# Reading a Predicted Interface, One Replacement at a Time

The target is a putative pre-16S rRNA nuclease from Gammaproteobacteria, possibly one domain of a longer protein. Nothing here was measured at the bench: the structures and the binding effects alike are computational predictions.

Target sequence: MPVTPDDPDTPHITASNNKKNAALAFDYGEQRIGVAVANRTAGSARALKTLPNRDPAALDRNLRELIEEWEPDTIVIGIPYNMDGSDSGMTARAIEFAARLGEIHGLPIDQVDERLTSSEARMILGEQRRSGQRRKRVRREDIDSLAAQLIAESWLRLG

Starting design: PVDIEINVPADQFREGYRFFEERLRIVGFGGHYVRVRIHSAEDMERARRAVREFIEYRRRLAQ

Folding the sequences together gives this model.
Amino acid sequence: MPVTPDDPDTPHITASNNKKNAALAFDYGEQRIGVAVANRTAGSARALKTLPNRDPAALDRNLRELIEEWEPDTIVIGIPYNMDGSDSGMTARAIEFAARLGEIHGLPIDQVDERLTSSEARMILGEQRRSGQRRKRVRREDIDSLAAQLIAESWLRLG
Amino acid sequence: PVDIEINVPADQFREGYRFFEERLRIVGFGGHYVRVRIHSAEDMERARRAVREFIEYRRRLAQ
């Protein structure tokens, strides 16, 4: 009689799949969520849009539509930076958002350190607004979606 | 570097994530696993030790 020690309730290590190819990347915020798409074969990342995060049912519909349209094999979540590197409140919410989305749609989650991407996005937009010269109105949606694009670009570089 | 997955039952995921986050560099996850990037034999041994410690921790909670 064969004895199989495989117990699905016992934590264990397995090899990970090869790299993921297509991602939706998210810059999570309590009020708005920035979205970008990335593709390794194309070698590109592109800001898509910013979603409101006030109505859970509307958000779920918008996310479902995005996933159906883009058919990602990976969700990328930016991990928000704290000035001392230890704020678990927003970090935990970002992780919970990604975990719920991945569970609903059967997708794995990749994490990216958002600190540099969020700061870079603000610097890019700040430079465009130059003091003393007025430029075109910068929408909040542009900031969030640009941050998501930088997260997606970081994901492409990490492999 | 190579990635490994530490598989845990879904009802242990939140606890497992926090346990492994304190001990390893998590680079991703799914509903039943966390993913860790391994750069060395030392990283792999650290991952194996963390799994053994989590199993023992869980066993003590069940007593």

The starting design is a 63-residue minibinder with three strands and two helices. Its first strand runs beside the target's strand at H12 to A15, with backbone H-bonds from the binder's D3, E5 and N7 to the target's S16, T14 and H12. Its second strand does the same beside the target's I109 and Q111, through the backbones of V27 and F29. F29 also lays its ring on the target's I95, A99, I109 and Q111. The first helix brings Y17 to the target's I95 and Q111, while the second sets M44, V51, F54 and I55 against T10, P11 and I13. R35, on the third strand, forms a salt bridge with the target's D110.

Each candidate below changes the best design so far, called the reference.

## 1. V27I/F54Y

Problem: V27 sits on the binder's second strand and F54 on its second helix. True or false: V27I/F54Y makes the binder a weaker binder of the target.

Solution: False; it is predicted to become a stronger binder, and it is the new reference. The edited positions hardly explain why. I27 keeps the backbone H-bond with the target's Q111, and Y54 still rests on P11. The changes lie elsewhere: F29 now also reaches the target's I77 and A98, R35 gains an H-bond to the backbone of I109, and M44 loses its packing on I13. The two replacements came together, so neither can claim the gain.

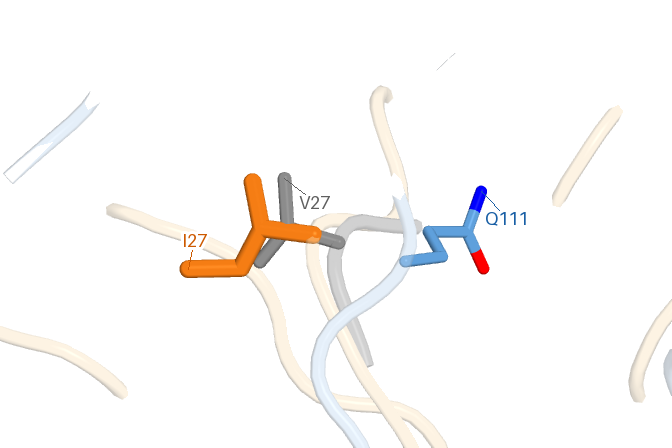
Close-up of V27I, with the old side chain in gray, the new one in orange and the target's Q111 in blue. Only one of the repeated predictions is pictured each time, with dashes for its possible hydrogen bonds; the text counts only contacts that most of the models share.

## 2. E21S/H32N

Problem: E21 is on the first helix and H32 in a loop. Suppose someone swapped in E21S/H32N. Would that be an upgrade for binding?

Solution: No, a downgrade, and a large one by prediction, so the reference stays. E21 only grazed the target's Y81, and S21 has no lasting contact; position 32 has none before or after. The visible losses are on the first strand, where N7 drops its side-chain H-bonds to T14 and to the backbone of H12, and V8 leaves P11. Losing those polar contacts may account for the drop, but how these two replacements would cause it is unclear.

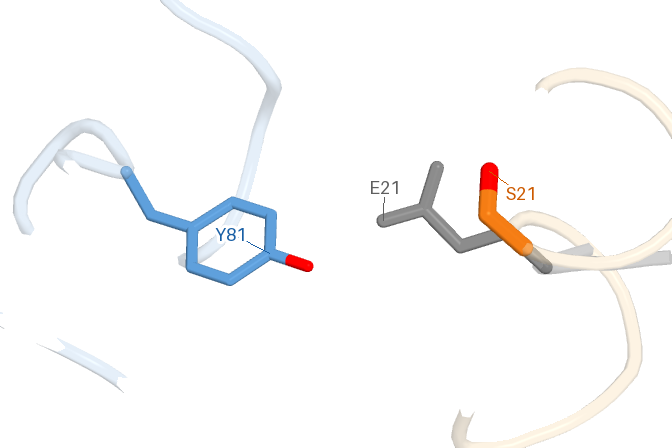
Close-up of E21S with the target's Y81.

## 3. N7V/F29G/A47V

Problem: N7 is on the first strand, F29 on the second and A47 on the second helix. Relative to the reference, would N7V/F29G/A47V be expected to raise or lower binding to the target?

Solution: Lower it, most likely, and by a wide margin; the reference is kept. The model settles on no trustworthy placement for this candidate, so only the old contacts can be read. N7 H-bonded through its side chain to T14 and to the backbone of H12, and F29 covered the target's I77, I95, A98, A99 and I109. A47 merely brushed I13. Valine cannot make N7's side-chain H-bonds and glycine has no ring, so the likely reason is the loss of both anchors, though their shares cannot be separated.

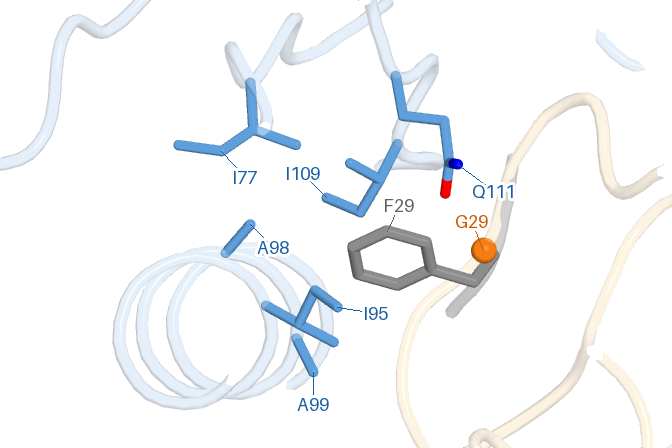
Close-up of F29G, laid onto the earlier design's pose, with the target's I77, I95, A98, A99, I109 and Q111.

## 4. R18W/R48F/I55M

Problem: R18 is on the first helix; R48 and I55 are on the second. Does R18W/R48F/I55M help or hurt?

Solution: Neither; predicted binding is about the same, and the reference stays. This happens despite new contacts. W18 covers the target's A92 and I95, where R18 had no steady partner, and F48 packs on I13, which R48 only brushed. M55 remains on P11, as I55 was. Against that, V8 loses P11 and F29 loses I77. Gains and losses may cancel, a reminder that more aromatic surface is not automatically better.

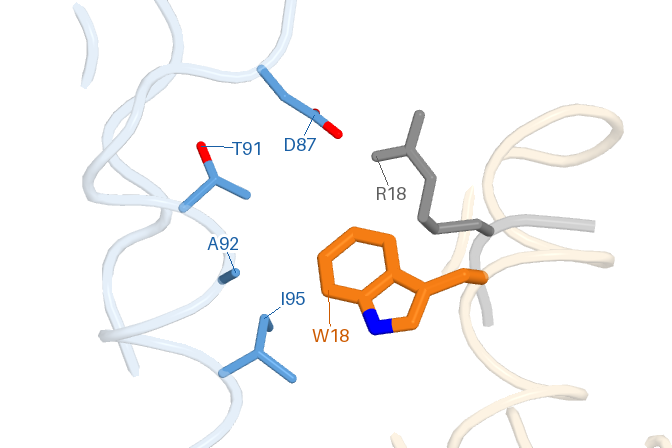
Close-up of R18W with the target's D87, T91, A92 and I95.

## 5. E5V/F29Y/Y33F

Problem: E5, F29 and Y33 sit on the first, second and third strands. Is this binder improved by E5V/F29Y/Y33F?

Solution: It appears not; predicted binding worsens greatly, and the reference stands. V5 keeps the backbone H-bond with the target's T14 and still touches S16, but E5's side-chain H-bond to S16 is gone. Y29 holds I95, A99 and I109 and adds an H-bond to the backbone of I95, yet gives up I77 and A98. F33 loses a light touch on N18 and P108. One plausible factor is that valine has neither charge nor H-bonding groups to replace the glutamate's, but the three changes cannot be told apart.

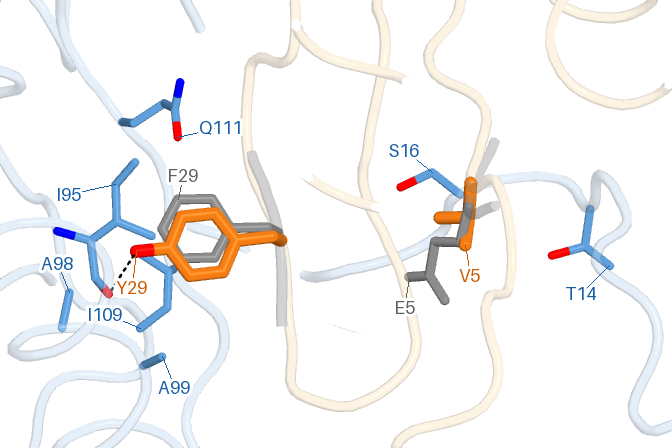
Close-up of F29Y and E5V with the target's T14, S16, I95, A98, A99, I109 and Q111.

## 6. E21S/V36L/R48E

Problem: E21 is on the first helix, V36 on the third strand and R48 on the second helix. True or false: E21S/V36L/R48E makes the binder a weaker binder of the target.

Solution: False; it is predicted to become a stronger one, and it becomes the reference. Little at the edited positions shows why. S21 loses a faint touch on the target's Y81, position 36 has no steady contact either way, and E48 brushes I13 much as R48 did. Elsewhere, Y17 now packs on Q111 and M44 on I13, while F29 gives up I77 and A98 and R35 its H-bond to the backbone of I109. The contacts leave the gain unexplained. They do show that E21S, also present in candidate 2, can sit in a better design.

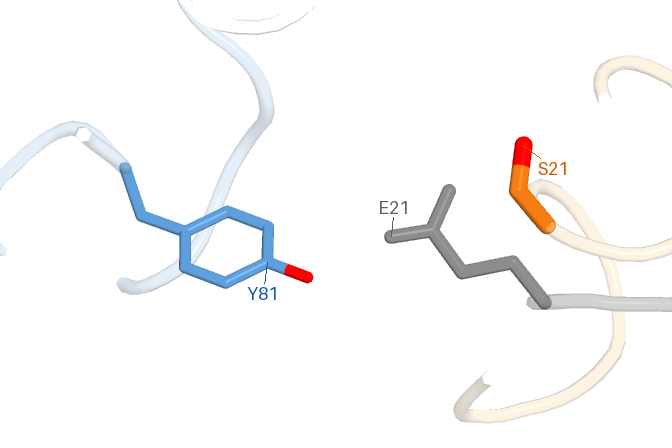
Close-up of E21S with the target's Y81.

## 7. E5Y/I27N/Y54F

Problem: E5 is on the first strand, I27 on the second and Y54 on the second helix. Suppose someone swapped in E5Y/I27N/Y54F. Would that be an upgrade for binding?

Solution: No, a downgrade, predicted to be severe; the reference does not move. The contacts look deceptively healthy. Y5 keeps its bonds to the target's T14 and S16 and adds an H-bond to N18. N27 keeps the backbone H-bond with Q111, and F54 stays on P11. As with E5V, position 5 has lost its negative charge, which may matter more than the contact list suggests. The other two replacements could equally share the blame.

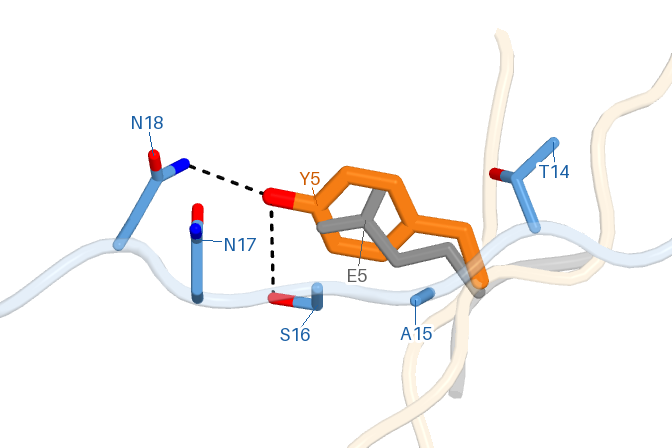
Close-up of E5Y with the target's T14, A15, S16, N17 and N18.

## 8. I4A/E48Q

Problem: I4 is on the first strand and E48 on the second helix. Relative to the reference, would I4A/E48Q be expected to raise or lower binding to the target?

Solution: Lower it, most likely, and heavily, so the reference remains. I4 packed on the target's I13; A4 only skims I13, T14 and S16. Q48 actually gains packing on I13, and F29 regains I77 and A98, but Y17 loses its packing on Q111. The likeliest reason is size: alanine is too small to replace isoleucine's greasy surface. E48Q came along, so its part is unknown.

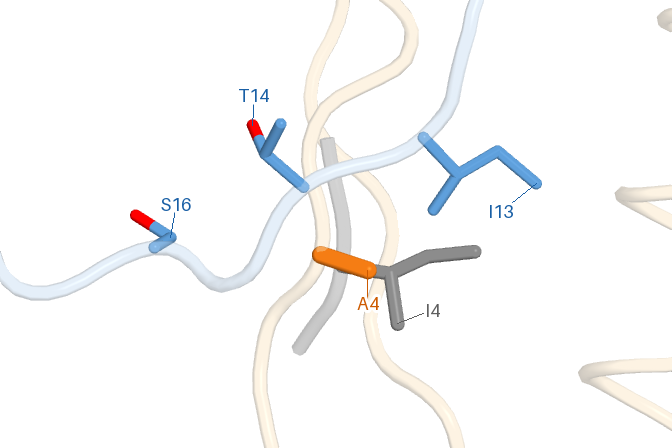
Close-up of I4A with the target's I13, T14 and S16.

## 9. R25Y/I27L/R35K

Problem: R25 is in a loop, I27 on the second strand and R35 on the third. Does R25Y/I27L/R35K help or hurt?

Solution: Hurts, by a plain margin in the prediction, and the reference is retained. R25 both H-bonded to and packed on the target's Y81; Y25 has no steady contact. L27 keeps its backbone H-bond with Q111. K35 keeps the salt bridge with D110 but not the packing on S16. Even a new salt bridge from D3 to the target's K20 does not rescue the candidate. Losing the arginine's hold on Y81 is a reasonable suspect, not a proven one.

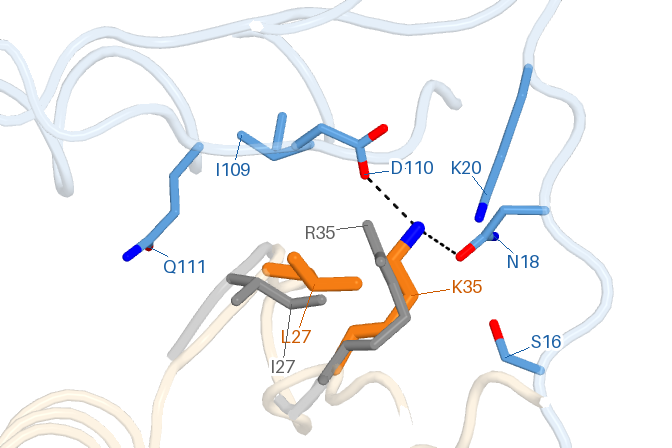
Close-up of R35K and I27L with the target's S16, N18, K20, I109, D110 and Q111.

## 10. P9A/R25K/I26K

Problem: P9, R25 and I26 all lie in loops of the binder. Is this binder improved by P9A/R25K/I26K?

Solution: It appears not; binding is predicted to worsen sharply, and the reference holds. No reliable arrangement emerges for the new side chains. In the reference, P9 packs on the target's D9, R25 bonds to and covers Y81, and I26 makes a backbone H-bond to Q111. The R25K part keeps the positive charge, so charge alone may not be enough there, but three simultaneous changes leave the cause open.

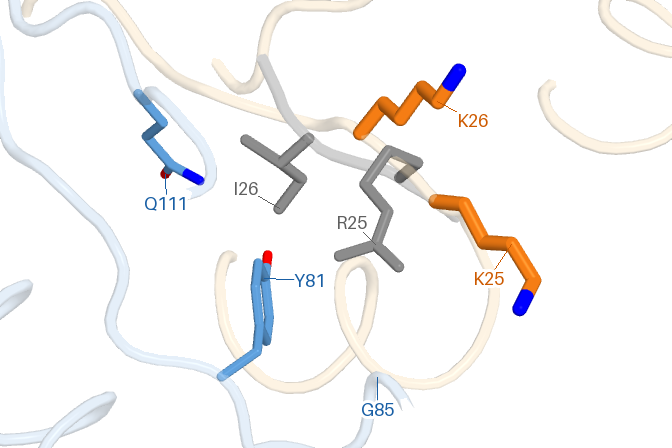
Close-up of I26K and R25K, laid onto the earlier design's pose, with the target's Y81, G85 and Q111.

## 11. F13M/G16A/I27T

Problem: F13 and G16 are on the first helix, I27 on the second strand. True or false: F13M/G16A/I27T makes the binder a weaker binder of the target.

Solution: False; it is predicted to become a stronger binder, and it takes over as the reference. The contact list would not have suggested it. M13 gives up F13's packing on the target's A99, position 16 touches nothing steadily before or after, and T27 keeps the same backbone H-bond with Q111. R35 also loses S16, and I55 loses T10. The benefit may come from within the binder itself, but the contacts cannot show that.

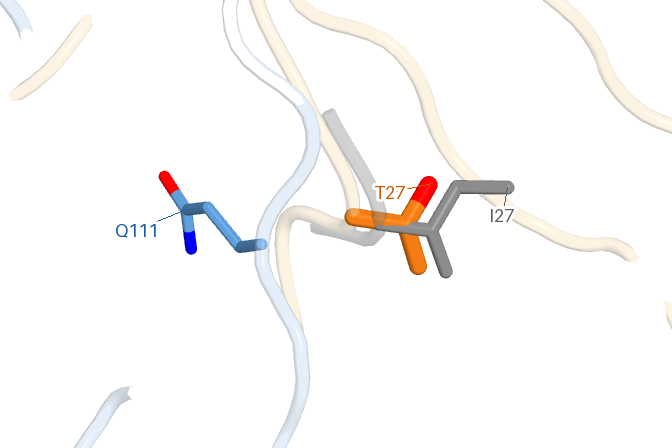
Close-up of I27T with the target's Q111.

## 12. I6T/R35K/A47L

Problem: I6 is on the first strand, R35 on the third and A47 on the second helix. Suppose someone swapped in I6T/R35K/A47L. Would that be an upgrade for binding?

Solution: No, a downgrade, with a large predicted loss; the reference is unchanged. T6 brushes the target's H12 and I13 just as I6 did, and K35 keeps the salt bridge with D110. L47 packs on I13, which A47 barely met, while nearby V51 loses P11. Perhaps the bulkier leucine disturbs its neighbors on the second helix, but the contacts do not settle it.

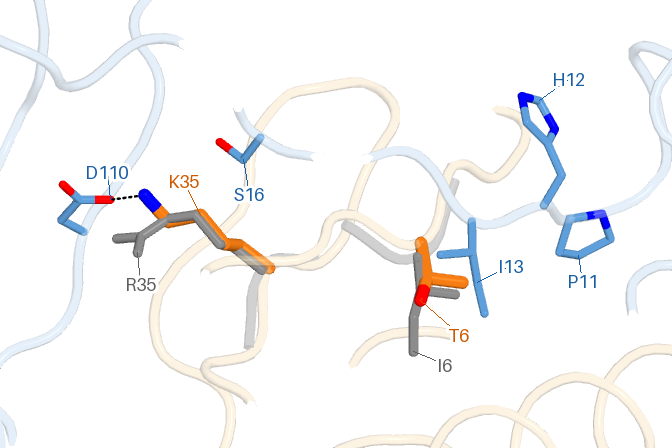
Close-up of R35K and I6T with the target's P11, H12, I13, S16 and D110.

## 13. P9D/Y33L

Problem: P9 is in the loop after the first strand and Y33 is on the third strand. Relative to the reference, would P9D/Y33L be expected to raise or lower binding to the target?

Solution: Lower it, most likely, and by a lot, leaving the reference in place. P9 packed on the target's D9, whereas D9 of the binder only grazes it. L33 loses a slight touch on P108, and V8 loses P11. R35 and I55 gain contacts, with the backbone of I109 and with T10, without making up the difference. Setting one acid beside another is a likely penalty, though Y33L may contribute.

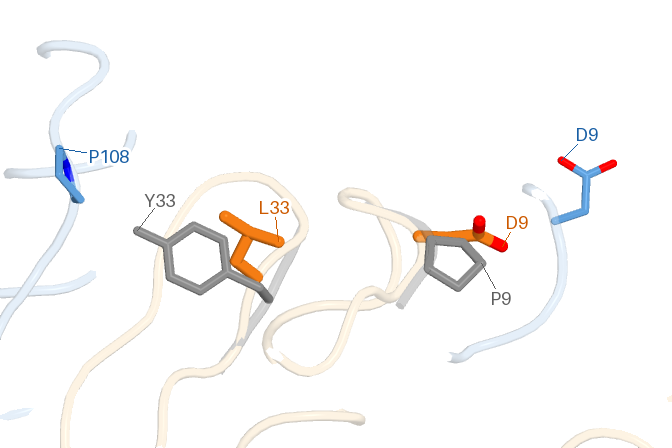
Close-up of P9D and Y33L with the target's D9 and P108.

## 14. E5R/N7F/T27V

Problem: E5 and N7 are on the first strand, T27 on the second. Does E5R/N7F/T27V help or hurt?

Solution: Hurts, and badly, according to the prediction; the reference stays. R5 reproduces E5's listed contacts with the target's T14 and S16, and V27 keeps the backbone H-bond with Q111. F7 retains its backbone H-bond with H12 and packs on H12 and T14, but N7's side-chain H-bonds are gone. Phenylalanine has no polar group to replace them, a probable reason, alongside the reversed charge at position 5.

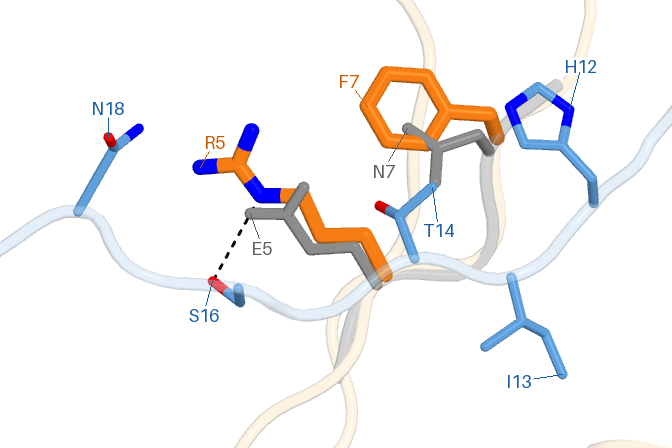
Close-up of N7F and E5R with the target's H12, I13, T14, S16 and N18.

## 15. T27S/Y33M/R35Y

Problem: T27 is on the second strand; Y33 and R35 are on the third. Is this binder improved by T27S/Y33M/R35Y?

Solution: It appears not; predicted binding falls steeply, and the reference survives. S27 keeps the backbone H-bond with the target's Q111, but neighboring I26 loses its own. M33 gives up a faint touch on P108. Y35 packs on P108 instead of pairing with D110. Tyrosine carries no positive charge to answer that aspartate, which probably costs binding, although the other replacements may add to it.

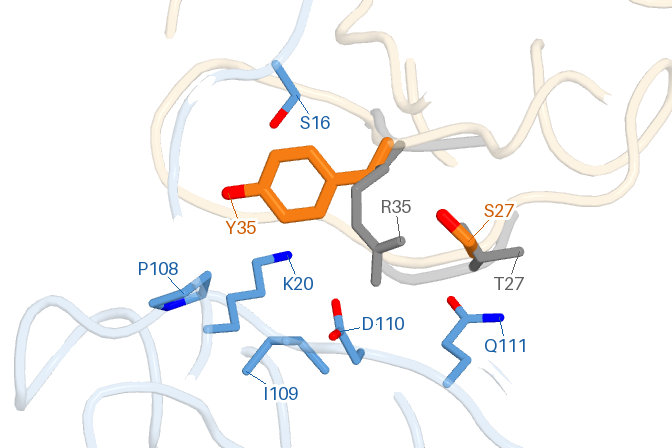
Close-up of R35Y and T27S with the target's S16, K20, P108, I109, D110 and Q111.

## 16. E5I/N7D/Y17H

Problem: E5 and N7 are on the first strand and Y17 is on the first helix. True or false: E5I/N7D/Y17H makes the binder a weaker binder of the target.

Solution: True; it is predicted to become much weaker, so the reference carries on. I5 keeps the backbone H-bond with the target's T14 but loses the side-chain H-bond to S16. D7 still bonds to T14, yet no longer to the backbone of H12. H17 holds I95 and its H-bond to Q111 but not its packing on Q111. The thinning of polar contacts along the first strand is the likeliest reason, with no way to rank the three changes.

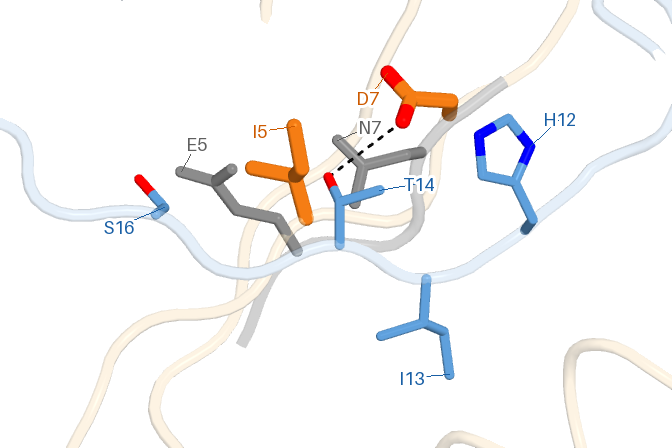
Close-up of N7D and E5I with the target's H12, I13, T14 and S16.

## 17. D3E/E5R/G30N

Problem: D3 and E5 are on the first strand, G30 on the second. Suppose someone swapped in D3E/E5R/G30N. Would that be an upgrade for binding?

Solution: No, a downgrade, again a large one in the prediction; the reference is kept. On paper the interface grows: E3 adds a salt bridge with the target's K20, and R5 adds an H-bond to N18 while keeping T14 and S16. The losses are small, a light touch of G30 on P108 and R25's packing on Y81. These contacts do not explain the fall. The swap from negative to positive at position 5 is one candidate cause.

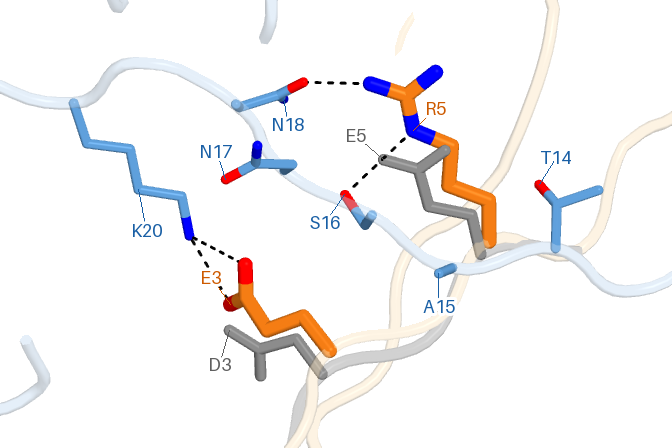
Close-up of E5R and D3E with the target's T14, A15, S16, N17, N18 and K20.

## 18. E5R/T27I/F29E

Problem: E5 is on the first strand; T27 and F29 are on the second. Relative to the reference, would E5R/T27I/F29E be expected to raise or lower binding to the target?

Solution: Lower it, most likely, and drastically; the reference is not replaced. The model offers no dependable placement, so the new contacts are unknown. What is at stake is clear enough: F29 packed on the target's I95, A99, I109 and Q111. A charged glutamate suits that largely greasy patch poorly, which is a likely reason, though E5R and T27I came with it.

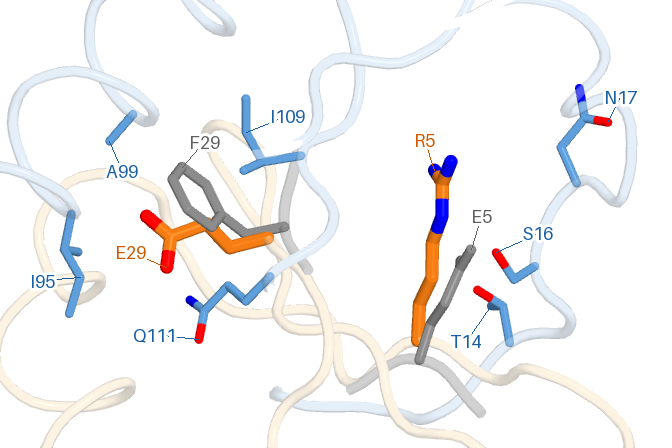
Close-up of E5R and F29E with the target's T14, S16, N17, I95, A99, I109 and Q111.

## The final design

The last reference, set by candidate 11, is the overall best, and it is predicted to bind far more strongly than the starting design. It differs from the start by F13M, G16A, E21S, V27T, V36L, R48E and F54Y.

Final design: PVDIEINVPADQMREAYRFFSERLRITGFGGHYVRLRIHSAEDMERAERAVREYIEYRRRLAQ

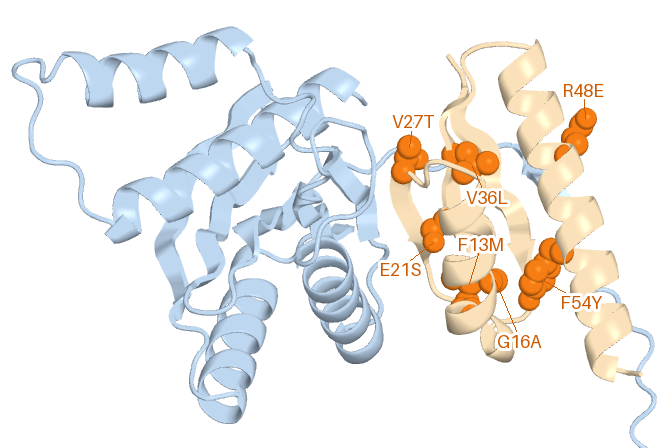
The whole final complex, with the target in pale blue, the binder in pale orange and the side chains that differ from the start as orange spheres.

## What this target wants from a binder

The predictions favor a binder whose first two strands pair with the target's exposed strand edges, at H12 to S16 and at I109 to Q111. Backbone pairing is not sufficient, however: many candidates kept it and were still predicted to be much weaker.

On the first strand, the predictions favor a greasy, full-sized side chain at position 4 to cover I13, glutamate at 5 and asparagine at 7. Valine, tyrosine, isoleucine and arginine at 5 all appeared in much weaker candidates, as did valine, phenylalanine and aspartate at 7. Each came with other changes, so this is a consistent pattern rather than proof.

On the second strand, position 29 wants phenylalanine against I95, A99 and I109; glycine, tyrosine and glutamate all featured in large losses. Position 27 is harder to read, since its backbone H-bond persisted in every variant with a readable pose. Threonine is in the best design, but nothing isolates its effect.

Around this core, arginine at 25 suits Y81 and a positive charge at 35 suits D110. Lysine at 35 kept the salt bridge but appeared only in weaker candidates, so arginine is the safer choice. Proline at 9 looks better than alanine or aspartate beside the target's D9. On the second helix, M44, V51, Y54 and I55 supply the cover for P11 and I13.

What to avoid, then, is trading the first strand's polar side chains for greasy ones, putting charge into the patch around I95, or judging a design by its number of contacts. All three predicted improvements included changes at positions with little or no target contact, and the contacts alone did not explain them.